Mutating an antibody Fv against the protein O46895

The target was the protein with UniProt accession O46895: MGSNKIKNLVQYEIQDFVSLNKMDTKSHDSLNLNVSKKSRYLLHRVLTNQLINNRSGNACTKTRSEVEGGGKKPWKQKGTGNARAGSSNSPLWKGGGVTFGPKPRTFSNKTNKKERLLALTTALYLKSNNTKVINLDNLDFTNLKTRDLVIKCSNLIENYKKDQKILFVAEPTASGLWRYVKNISNVDLIYTTGLDLKKILQAHHIIFTCKALNDVKEVFNEQ

The starting binder was this Fv, numbered sequentially along each chain (H: marks heavy, L: marks light, and target residues have no prefix): VH: EVQLVESGGGLVKPGGSLRLSCAASGFTFDDYYMQWVRQAPGKGLEWVGEIYPSSYYTDYNEKFKSRFTISLDNSKNTLYLQMGSLRAEDTAVYYCARESFTLWDWGPGYYFDSWGQGTTVTVSS VL: DIVMTQSPDSLAVSLGERATISCKASQSVDYSVSSYMNWYQQKPGQPPKLLIYDASNRATGIPARFSGSGSGTDFTLTISSLEPEDFATYYCQQSSDWPYTFGQGTKLEIK

Predicted structure:
């Protein structure tokens, strides 16, 4: 595993979110990101494990049809799904979206912190041209309207399109930002205490706060 | 419609240099790994290397790494292969290709779903 | 590097008959539930064209007479009833590990 990693320095220009200093070259910050040489496989493995864990199947290991069945409670009824769910002709059922079937499922569920961390740093590196860092120190959340946030995002991101997904990554103490983000359909927020690979991969643009960037430096330096 | 158009091939003497281009259209260029693959006359296909436009990440077949450089210009949706210290065995058709994988649409497989028509490099005295 | 070995190197087959091309990888190309083995068709003077991805999935627009099978290290491309346009060279390719590698090719000719 160690031989399959490359450290990469990624530099970010820091922009003031309120004023959005144009093309300014003043402040910069950087991350050293470990990148897997087998990035596509790593991302696929970790994301698949995340999607499995996000299904409510942790409680009862639901199958796709059990979740989607017209009977919202098919598992309370005996016999019906059992007969056809056992069909060997349906690999989706044998191992389900899990026809993963392999005993290594237990190993996937025990995927260590290092593998998830490597996936996060790999994903951030691959999106480095679409990642920006902002300073929120001057933002007054009490006077901010949702419309104003949309306008500032559109000014921050060159050639912004409304169908593009934006992900903010913020420090946990940035509580005011969530209230505005939740009202914008193409904007999402995660905190540095809950970095989420799926949301990072789905985002067209990633916006760190300066404090969040500092937080993740510590998290990523544990490697 | 996805289109990849290579250019820049030609006749070059041993020890010379050449830069190939691949103009891309019909898709979001920076979402896909872009590839160079070559084929010597009468021979099979050989992977040269790749670049990911959103980070400029590159990787190469080790046999070319010291002499070939992959780069791009995102503003022109154009992929480049800079070849130096050319040898007779570098005579080939050079293709650019797009890999199916994207970070946005997590799907199966890692295959070359679109290919250009190729450009021919001939290294001869 | 994963070495891909195709057999036969060439194959002569009559129209309407079945052709079978084998590809063996020097190590497994499986990951999770997928086999990262692809098949391409190439006609003279043309670029390669994707036929099969992940061992068994036909690419868009590929006729049903093309099928792929196999896992691990052993893979097969089958053309069930040859048409005139199927006479070409066929390449297997692994996308399991870098560098990506291709088989040496199998030339399919009219008998």
């Amino acid at each position: 595993m160690g031989s399959n990693k490359i450290k990469n320095l990624v530099q970010y220009e820091i922009q003031d979110f309120v004023s959005l200093n144009k093309m300014d070259t003043k402040s910069h910050d950087s991350l050293n990101l470990n990148v897997s040489k087998k990035s596509r496989y790593l991302l696929h493995r970790v994301l698949t494990n995340q999607l499995i864990n996000n299904r409510s199947g942790n409680a009862c290991t639901k199958t796709r049809s059990e979740v989607e069945g017209g009977g919202k409670k098919p598992w309370k009824q005996k016999g019906t799904g059992n007969a056809r769910a056992g069909s060997s002709n349906s690999p989706l059922w044998k191992g389900g979206g899990v026809t993963f079937g392999p005993k290594p499922r237990t190993f996937s569920n025990k995927t260590n912190k290092k593998e998830r961390l490597l996936a996060l740093t790999t994903a951030l590196y691959l999106k480095s041209n679409n990642t920006k860092v902002i300073n929120l120190d001057n933002l007054d959340f009490t006077n901010l309207k949702t419309r104003d946030l949309v306008i500032k995002c559109s000014n921050l991101i060159e050639n912004y399109k409304k169908d593009q997904k934006i992900l903010f990554v913020a420090e946990p103490t940035a509580s005011g930002l969530w209230r505005y983000v939740k009202n914008i359909s193409n904007v999402d927020l995660i905190y540095t205490t809950g970095l989420d690979l799926k949301k990072i991969l789905q985002a067209h643009h990633i916006i760190f706060t300066c404090k969040a960037l500092n937080d993740v430096k510590e998290v990523f330096n544990e490697q | 419609e996805v289109q990849l158009v290579e250019s820049g091939g030609g006749l070059v003497k041993p020890g010379g240099s050449l830069r190939l281009s691949c103009a891309a259209s019909g898709f979001t260029f920076d979402d896909y790994y872009m590839q160079w693959v070559r084929q010597a006359p009468g021979k099979g296909l050989e992977w040269v290397g790749e670049i990911y436009p959103s980070s400029y990440y590159t990787d190469y077949n080790e046999k070319f790494k010291s002499r070939f450089t992959i780069s791009l210009d995102n503003s022109k949706n154009t992929l480049y292969l800079q070849m130096g210290s050319l040898r007779a065995e570098d005579t080939a058709v050079y293709y650019c290709a797009r890999e199916s994988f994207t970070l946005w649409d997590w799907g199966p497989g890692y295959y070359f779903d679109s290919w250009g028509q190729g450009t021919t490099v001939t290294v001869s005295s | 590097d994963i070495v891909m070995t195709q057999s036969p190197d060439s194959l002569a087959v009559s129209l309407g008959e079945r052709a079978t091309i084998s590809c063996k990888a020097s190590q497994s190309v499986d990951y999770s539930v997928s086999s990262y083995m692809n098949w391409y068709q190439q006609k003279p003077g043309q670029p390669p064209k994707l036929l099969i991805y992940d061992a068994s999935n036909r690419a868009t627009g590929i006729p049903a007479r093309f099928s792929g099978s196999g896992s691990g290290t052993d893979f097969t491309l089958t053309i069930s009833s040859l048409e005139p346009e199927d006479f070409a060279t066929y390449y297997c390719q692994q996308s399991s590990d870098w560098p990506y590698t291709f088989g040496q090719g199998t030339k399919l000719e009219i008998k």

All structures and outcomes described here were computed from models of the binding interface, not measured.

The first design combined H:Q35H + H:Y57W, and the short version was likely better binding than the start. The starting Fv could not be placed reliably on the target, so there were no old contacts to compare. In the new model, H:H35 in CDR-H1 only grazed R40, while H:W57 in CDR-H2 lay against I6, V35, K37 and Y125. A broad indole ring plausibly suited that largely nonpolar patch, but neither mutation was tested alone. This design became the template, the best design so far and the base for further mutations.

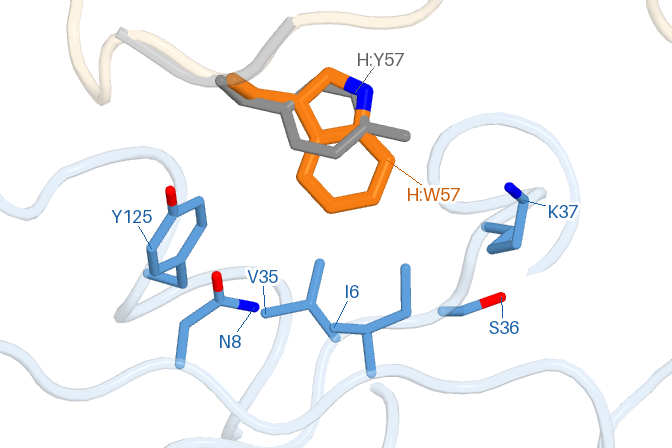
H:Y57W near target residues I6, V35, K37 and Y125, with the old side chain gray, the new one orange and the target's residues blue. Each close-up shows one of several predicted models, with close polar atoms joined by dashes; the description keeps to bonds found in a majority of the models.

The H:W57Y + L:S95E variant lost predicted affinity. In the template, H:W57 covered the patch around V35, and the backbone of L:S95 in CDR-L3 hydrogen-bonded to Y41. With both replaced, the binder had no dependable placement. Tyrosine offers less surface than tryptophan, and glutamate adds bulk and charge beside a close backbone contact, so either could have contributed. The template was retained.

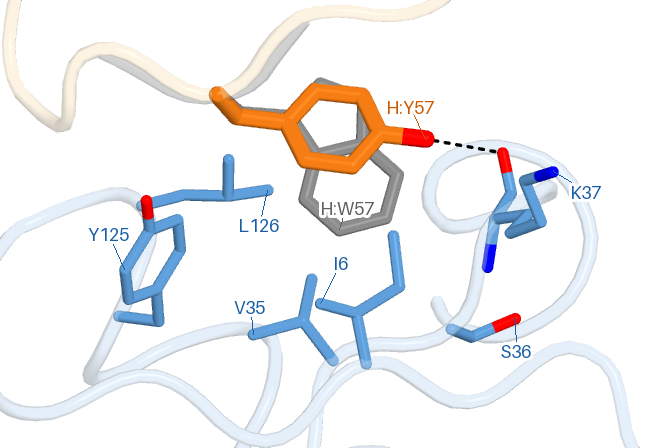
H:W57Y near target residues I6, V35, K37 and Y125, with the old binder overlaid on the new pose.

Relative to the template, H:H35F + H:W57Y was predicted to bind worse and was set aside. H:H35 had sat at the edge of R40, and H:W57 against its nonpolar patch, but the new complex was too uncertain to read. Phenylalanine is larger than histidine and cannot hydrogen-bond through its side chain, which may have mattered near an arginine. Its effect could not be separated from the loss of the indole.

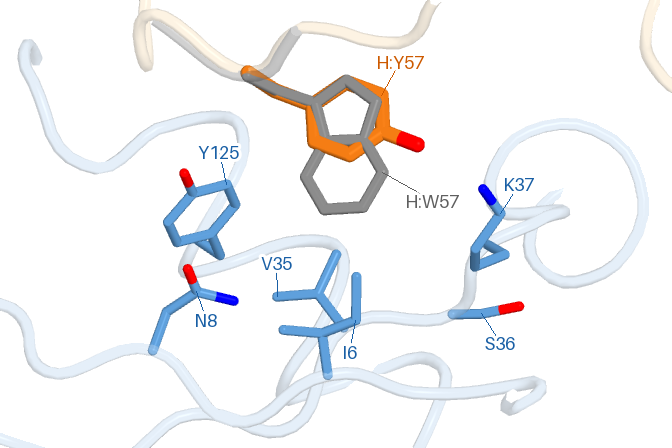
H:W57Y with target residues I6, N8, V35, S36, K37 and Y125.

What H:W57Y + H:Y110H did, basically, was reduce modelled binding sharply. H:Y110 in CDR-H3 had rested against R40 and Y41, and no reliable arrangement emerged after the mutations. A tyrosine ring is a good partner for both a flat guanidinium group and another aromatic ring, whereas histidine offers less surface. The drop exceeded those of the earlier pairs containing H:W57Y, suggesting a cost at H:110 as well. Neither mutation was kept.

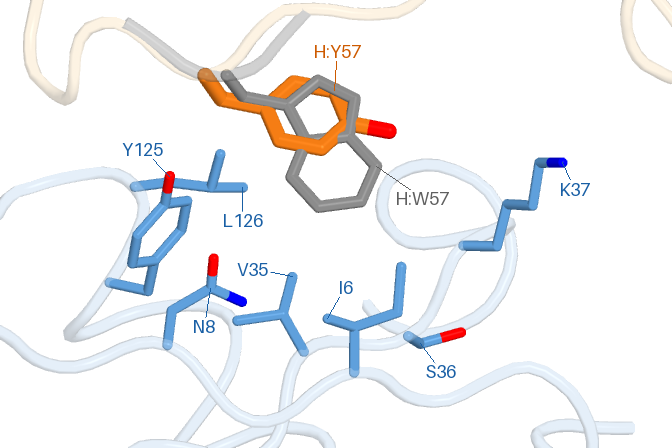
H:W57Y beside target residues I6, V35, K37, Y125 and L126.

For H:W57Y + H:Y110E, the short version was a prediction of far worse binding. Glutamate might seem a natural partner for R40, but it removed the ring that had met both R40 and Y41, and the model gave no trustworthy contacts in exchange. The two replacements together suggested that H:110 needed a large aromatic face more than a charge, although both came with H:W57Y. The template stayed as it was.

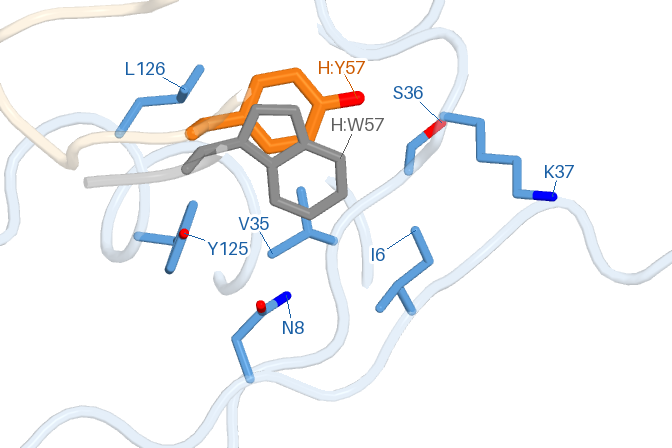
H:W57Y among target residues I6, N8, V35, K37 and Y125.

The H:Y56G variant gained predicted affinity. This CDR-H2 tyrosine had only brushed N129, and the glycine made similarly faint contact with Y125. The binder shifted on the target, however, and L:Y31 in CDR-L1 gained a hydrogen bond to the backbone of Y41. Removing a bulky, little-used side chain and freeing the backbone may have let the Fv settle more favorably. H:Y56G was carried forward in the template.

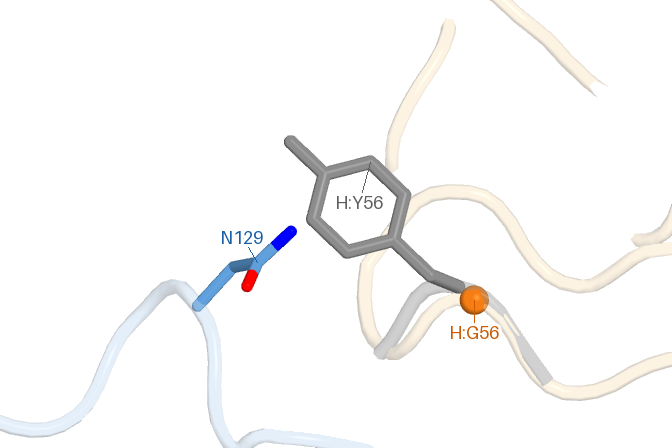
H:Y56G with target residue N129.

Compared with that template, H:Y52H was expected to bind far worse. H:Y52 in CDR-H2 had leaned against L126, and with histidine there the binder's position became uncertain. Leucine presents a purely hydrocarbon side chain, which a smaller, more polar ring probably covered less well. Because this mutation came alone, the loss could be assigned to it, and the tyrosine stayed.

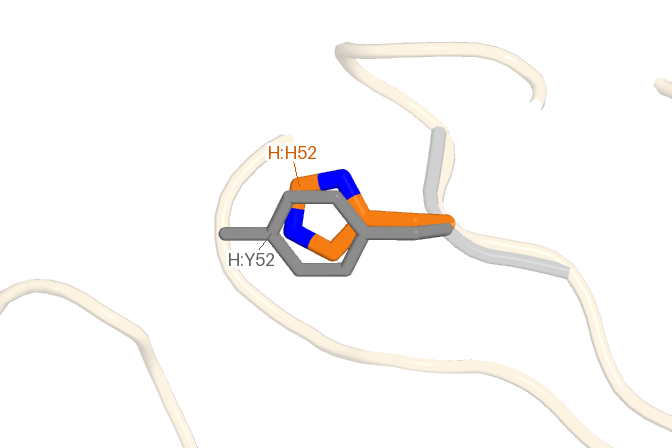
H:Y52H with the old binder overlaid on the new pose and no target residue near enough to draw.

What H:E99D did was cut computed binding severely. H:E99 in CDR-H3 had formed a salt bridge with R40, while the aspartate design yielded no convincing complex. Aspartate keeps the negative charge but is shorter by a methylene group, so the likely problem was reach. Even a conservative substitution can be costly when a charge has to sit in a particular place. The template kept its glutamate.

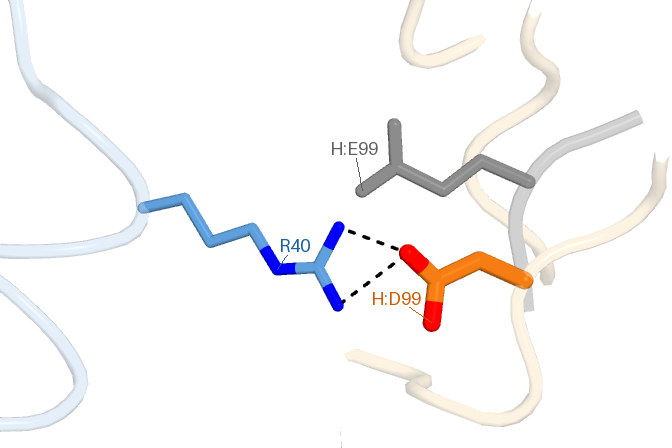
H:E99D with target residue R40.

The short version for H:W104N was likely no change in binding. The CDR-H3 tryptophan had hydrogen-bonded to the backbones of L201 and Q202 and lain against Q202 and H204. Asparagine, also a hydrogen-bond donor, preserved those bonds and the H204 contact. Elsewhere, H:D30 gained a hydrogen bond to N130, H:W57 traded I6 and V35 for L126, and H:W106 traded L43 for Q202. These gains and losses may have cancelled, and the template was unchanged.

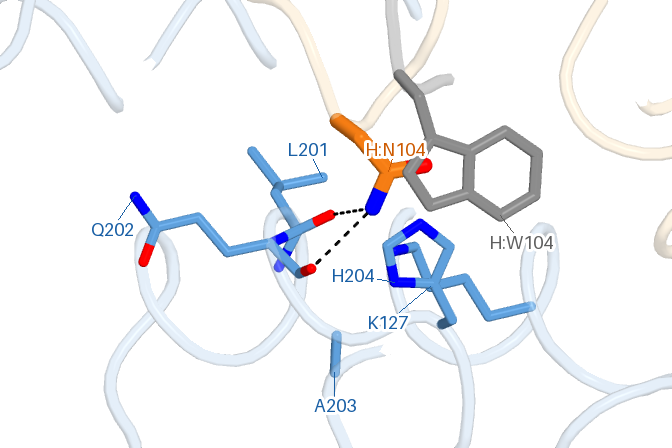
H:W104N with target residues K127, L201, Q202, A203 and H204.

The H:W104G variant also roughly kept its predicted affinity. Glycine gave up the hydrogen bonds and only skimmed P91, L201 and Q202. The binder moved, gaining hydrogen bonds from H:D30 to N130 and from H:D31 to H204, plus contact between H:W57 and L126. It lost the bond from H:Y33 to S39, the bond from L:Y31 to the Y41 backbone, and the packing of H:Y110 against Y41. The indole thus seemed dispensable when other contacts could adjust, but glycine brought no advantage and was not adopted.

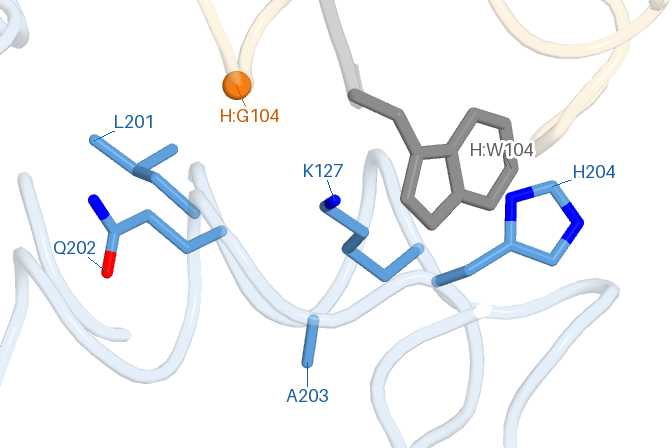
H:W104G beside target residues K127, L201, Q202, A203 and H204.

Relative to the template, H:W104Y was predicted to bind better. Tyrosine lay against Q202 and H204 as tryptophan had, but without the hydrogen bonds to the target backbone, so the contacts did not explain the gain. Its ring may simply have fitted that surface more comfortably. Along with the glycine result, this suggested that those bonds contributed little overall. H:W104Y joined the template.

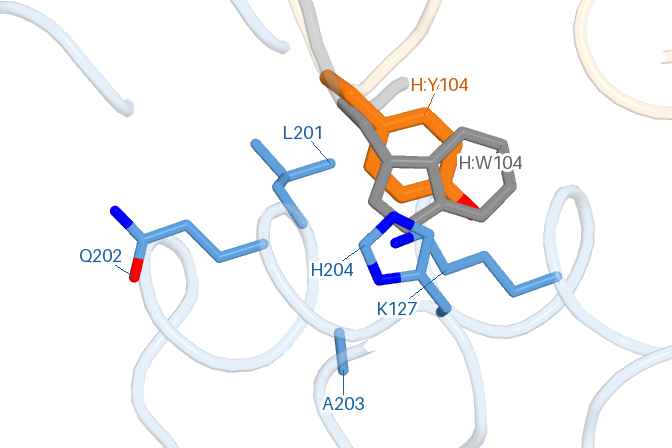
H:W104Y near target residues K127, L201, Q202, A203 and H204.

The basic effect of H:W57F + H:W106L was to reduce predicted binding. H:F57 held on to Y125 but no longer covered I6, V35 or K37. In CDR-H3, H:W106 had spanned L43, H44, L47 and L201, whereas leucine packed only against L43 and L47, with its backbone hydrogen-bonding to H44. H:E99 gained packing against R40, H:Y110 bonded to the R40 backbone, and L:Y31 picked up M1 while losing its bond to Y41. Reduced nonpolar coverage probably outweighed the additions, though the cost could not be divided between the mutations. Both tryptophans stayed.

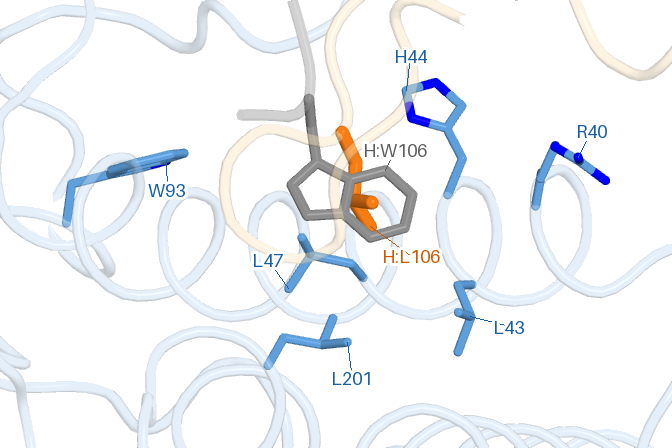
H:W106L with target residues R40, L43, H44, L47, W93 and L201.

For H:S55N, the prediction in short was much worse binding. The CDR-H2 serine had nestled against Y125 and L126, while asparagine made only glancing contact with them and with N129. The binder shifted, breaking the hydrogen bond from H:Y33 to S39 and backbone bonds from H:P53 and H:S54 to N129. New contacts of H:W106 with W75 and Q202, and a bond from H:Y110 to the R40 backbone, did not compensate. The site appeared too tight for the larger amide, and serine was retained.

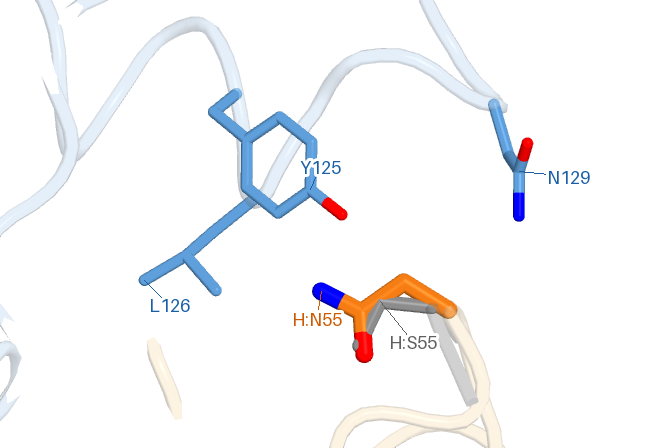
H:S55N near target residues Y125, L126 and N129, with the old binder overlaid on the new pose.

The H:P53S + H:L103I variant lost a great deal of modelled affinity. The backbone of H:P53 in CDR-H2 had hydrogen-bonded to N129, and H:L103 in CDR-H3 had fitted against L126, K127 and L201. The new design could not be positioned with confidence. Serine may have loosened a loop that proline held in shape, or isoleucine, which branches closer to the backbone, may have fitted poorly in leucine's place. The pair was dropped.

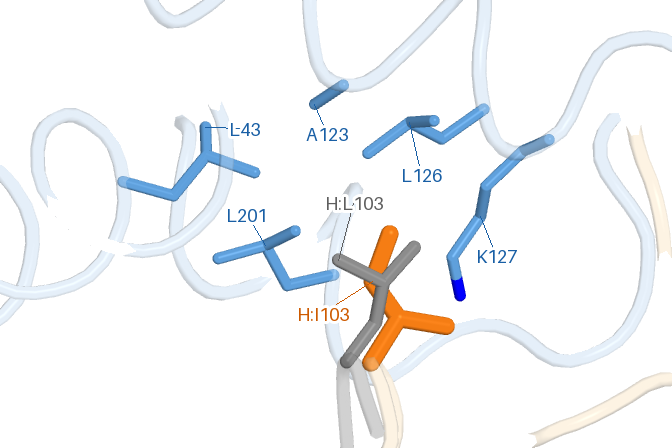
H:L103I with target residues L43, A123, L126, K127 and L201.

Against the template, H:S54Y + H:L103V was computed to bind far worse. H:S54 in CDR-H2 had bonded to N129 through its backbone and to N130 through its hydroxyl, but no credible binding mode remained after the mutations. Tyrosine could have crowded that close polar contact, while valine would reach less far toward L126, K127 and L201. Neither replacement of H:L103 was tested alone, so its share remained unknown. The template again stood.

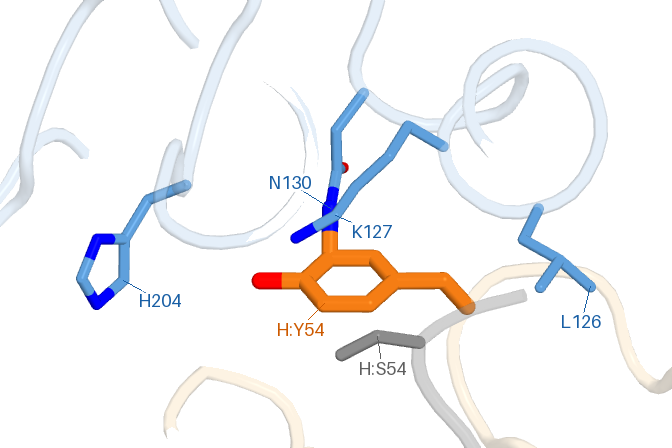
H:S54Y near target residues L126, K127, N130 and H204, with the old binder overlaid on the new pose.

The best design overall carried H:Q35H + H:Y56G + H:Y57W + H:W104Y. It was predicted to bind far better than the start, with moderate confidence in the modelled interface.

Its sequence was: VH: EVQLVESGGGLVKPGGSLRLSCAASGFTFDDYYMHWVRQAPGKGLEWVGEIYPSSGWTDYNEKFKSRFTISLDNSKNTLYLQMGSLRAEDTAVYYCARESFTLYDWGPGYYFDSWGQGTTVTVSS VL: DIVMTQSPDSLAVSLGERATISCKASQSVDYSVSSYMNWYQQKPGQPPKLLIYDASNRATGIPARFSGSGSGTDFTLTISSLEPEDFATYYCQQSSDWPYTFGQGTKLEIK

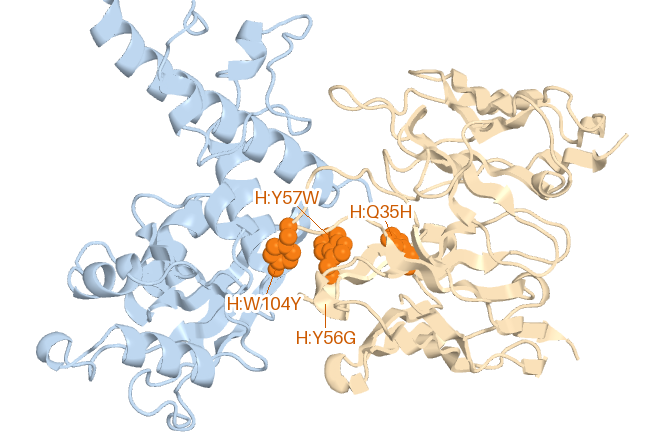
The whole final complex, with the target pale blue, the binder pale orange and the side chains that differ from the start as orange spheres.

The predictions favored a binder that surrounded R40 with acids and aromatic rings. H:E50 and H:E99 formed salt bridges to it, with glutamate's length apparently needed at H:99, while H:Y33, H:F101, H:Y110 and L:W98 packed around it. Next to it, Y41 met the rings of H:Y110, L:Y31, L:Y36 and L:W98 and the backbones of L:S95 and L:S96, and L:D97 paired with K38.

On the nonpolar surfaces, the favored side chains were tryptophan at H:57 for the patch around V35 and Y125, tryptophan at H:106 for the helix bearing L43 and L47, and H:Y52 and H:L103 for L126. Between H:52 and H:57, the models preferred a compact run of proline, serine, serine and glycine, which brought the backbone close to N129. H:104 tolerated variety but fared best with tyrosine. The predictions argued most directly against shortening H:E99, replacing H:Y52 with a smaller polar ring and enlarging H:S55. From paired mutations only, they also discouraged shrinking the aromatic side chains at H:57, H:106 and H:110, or placing a beta-branched residue at H:103.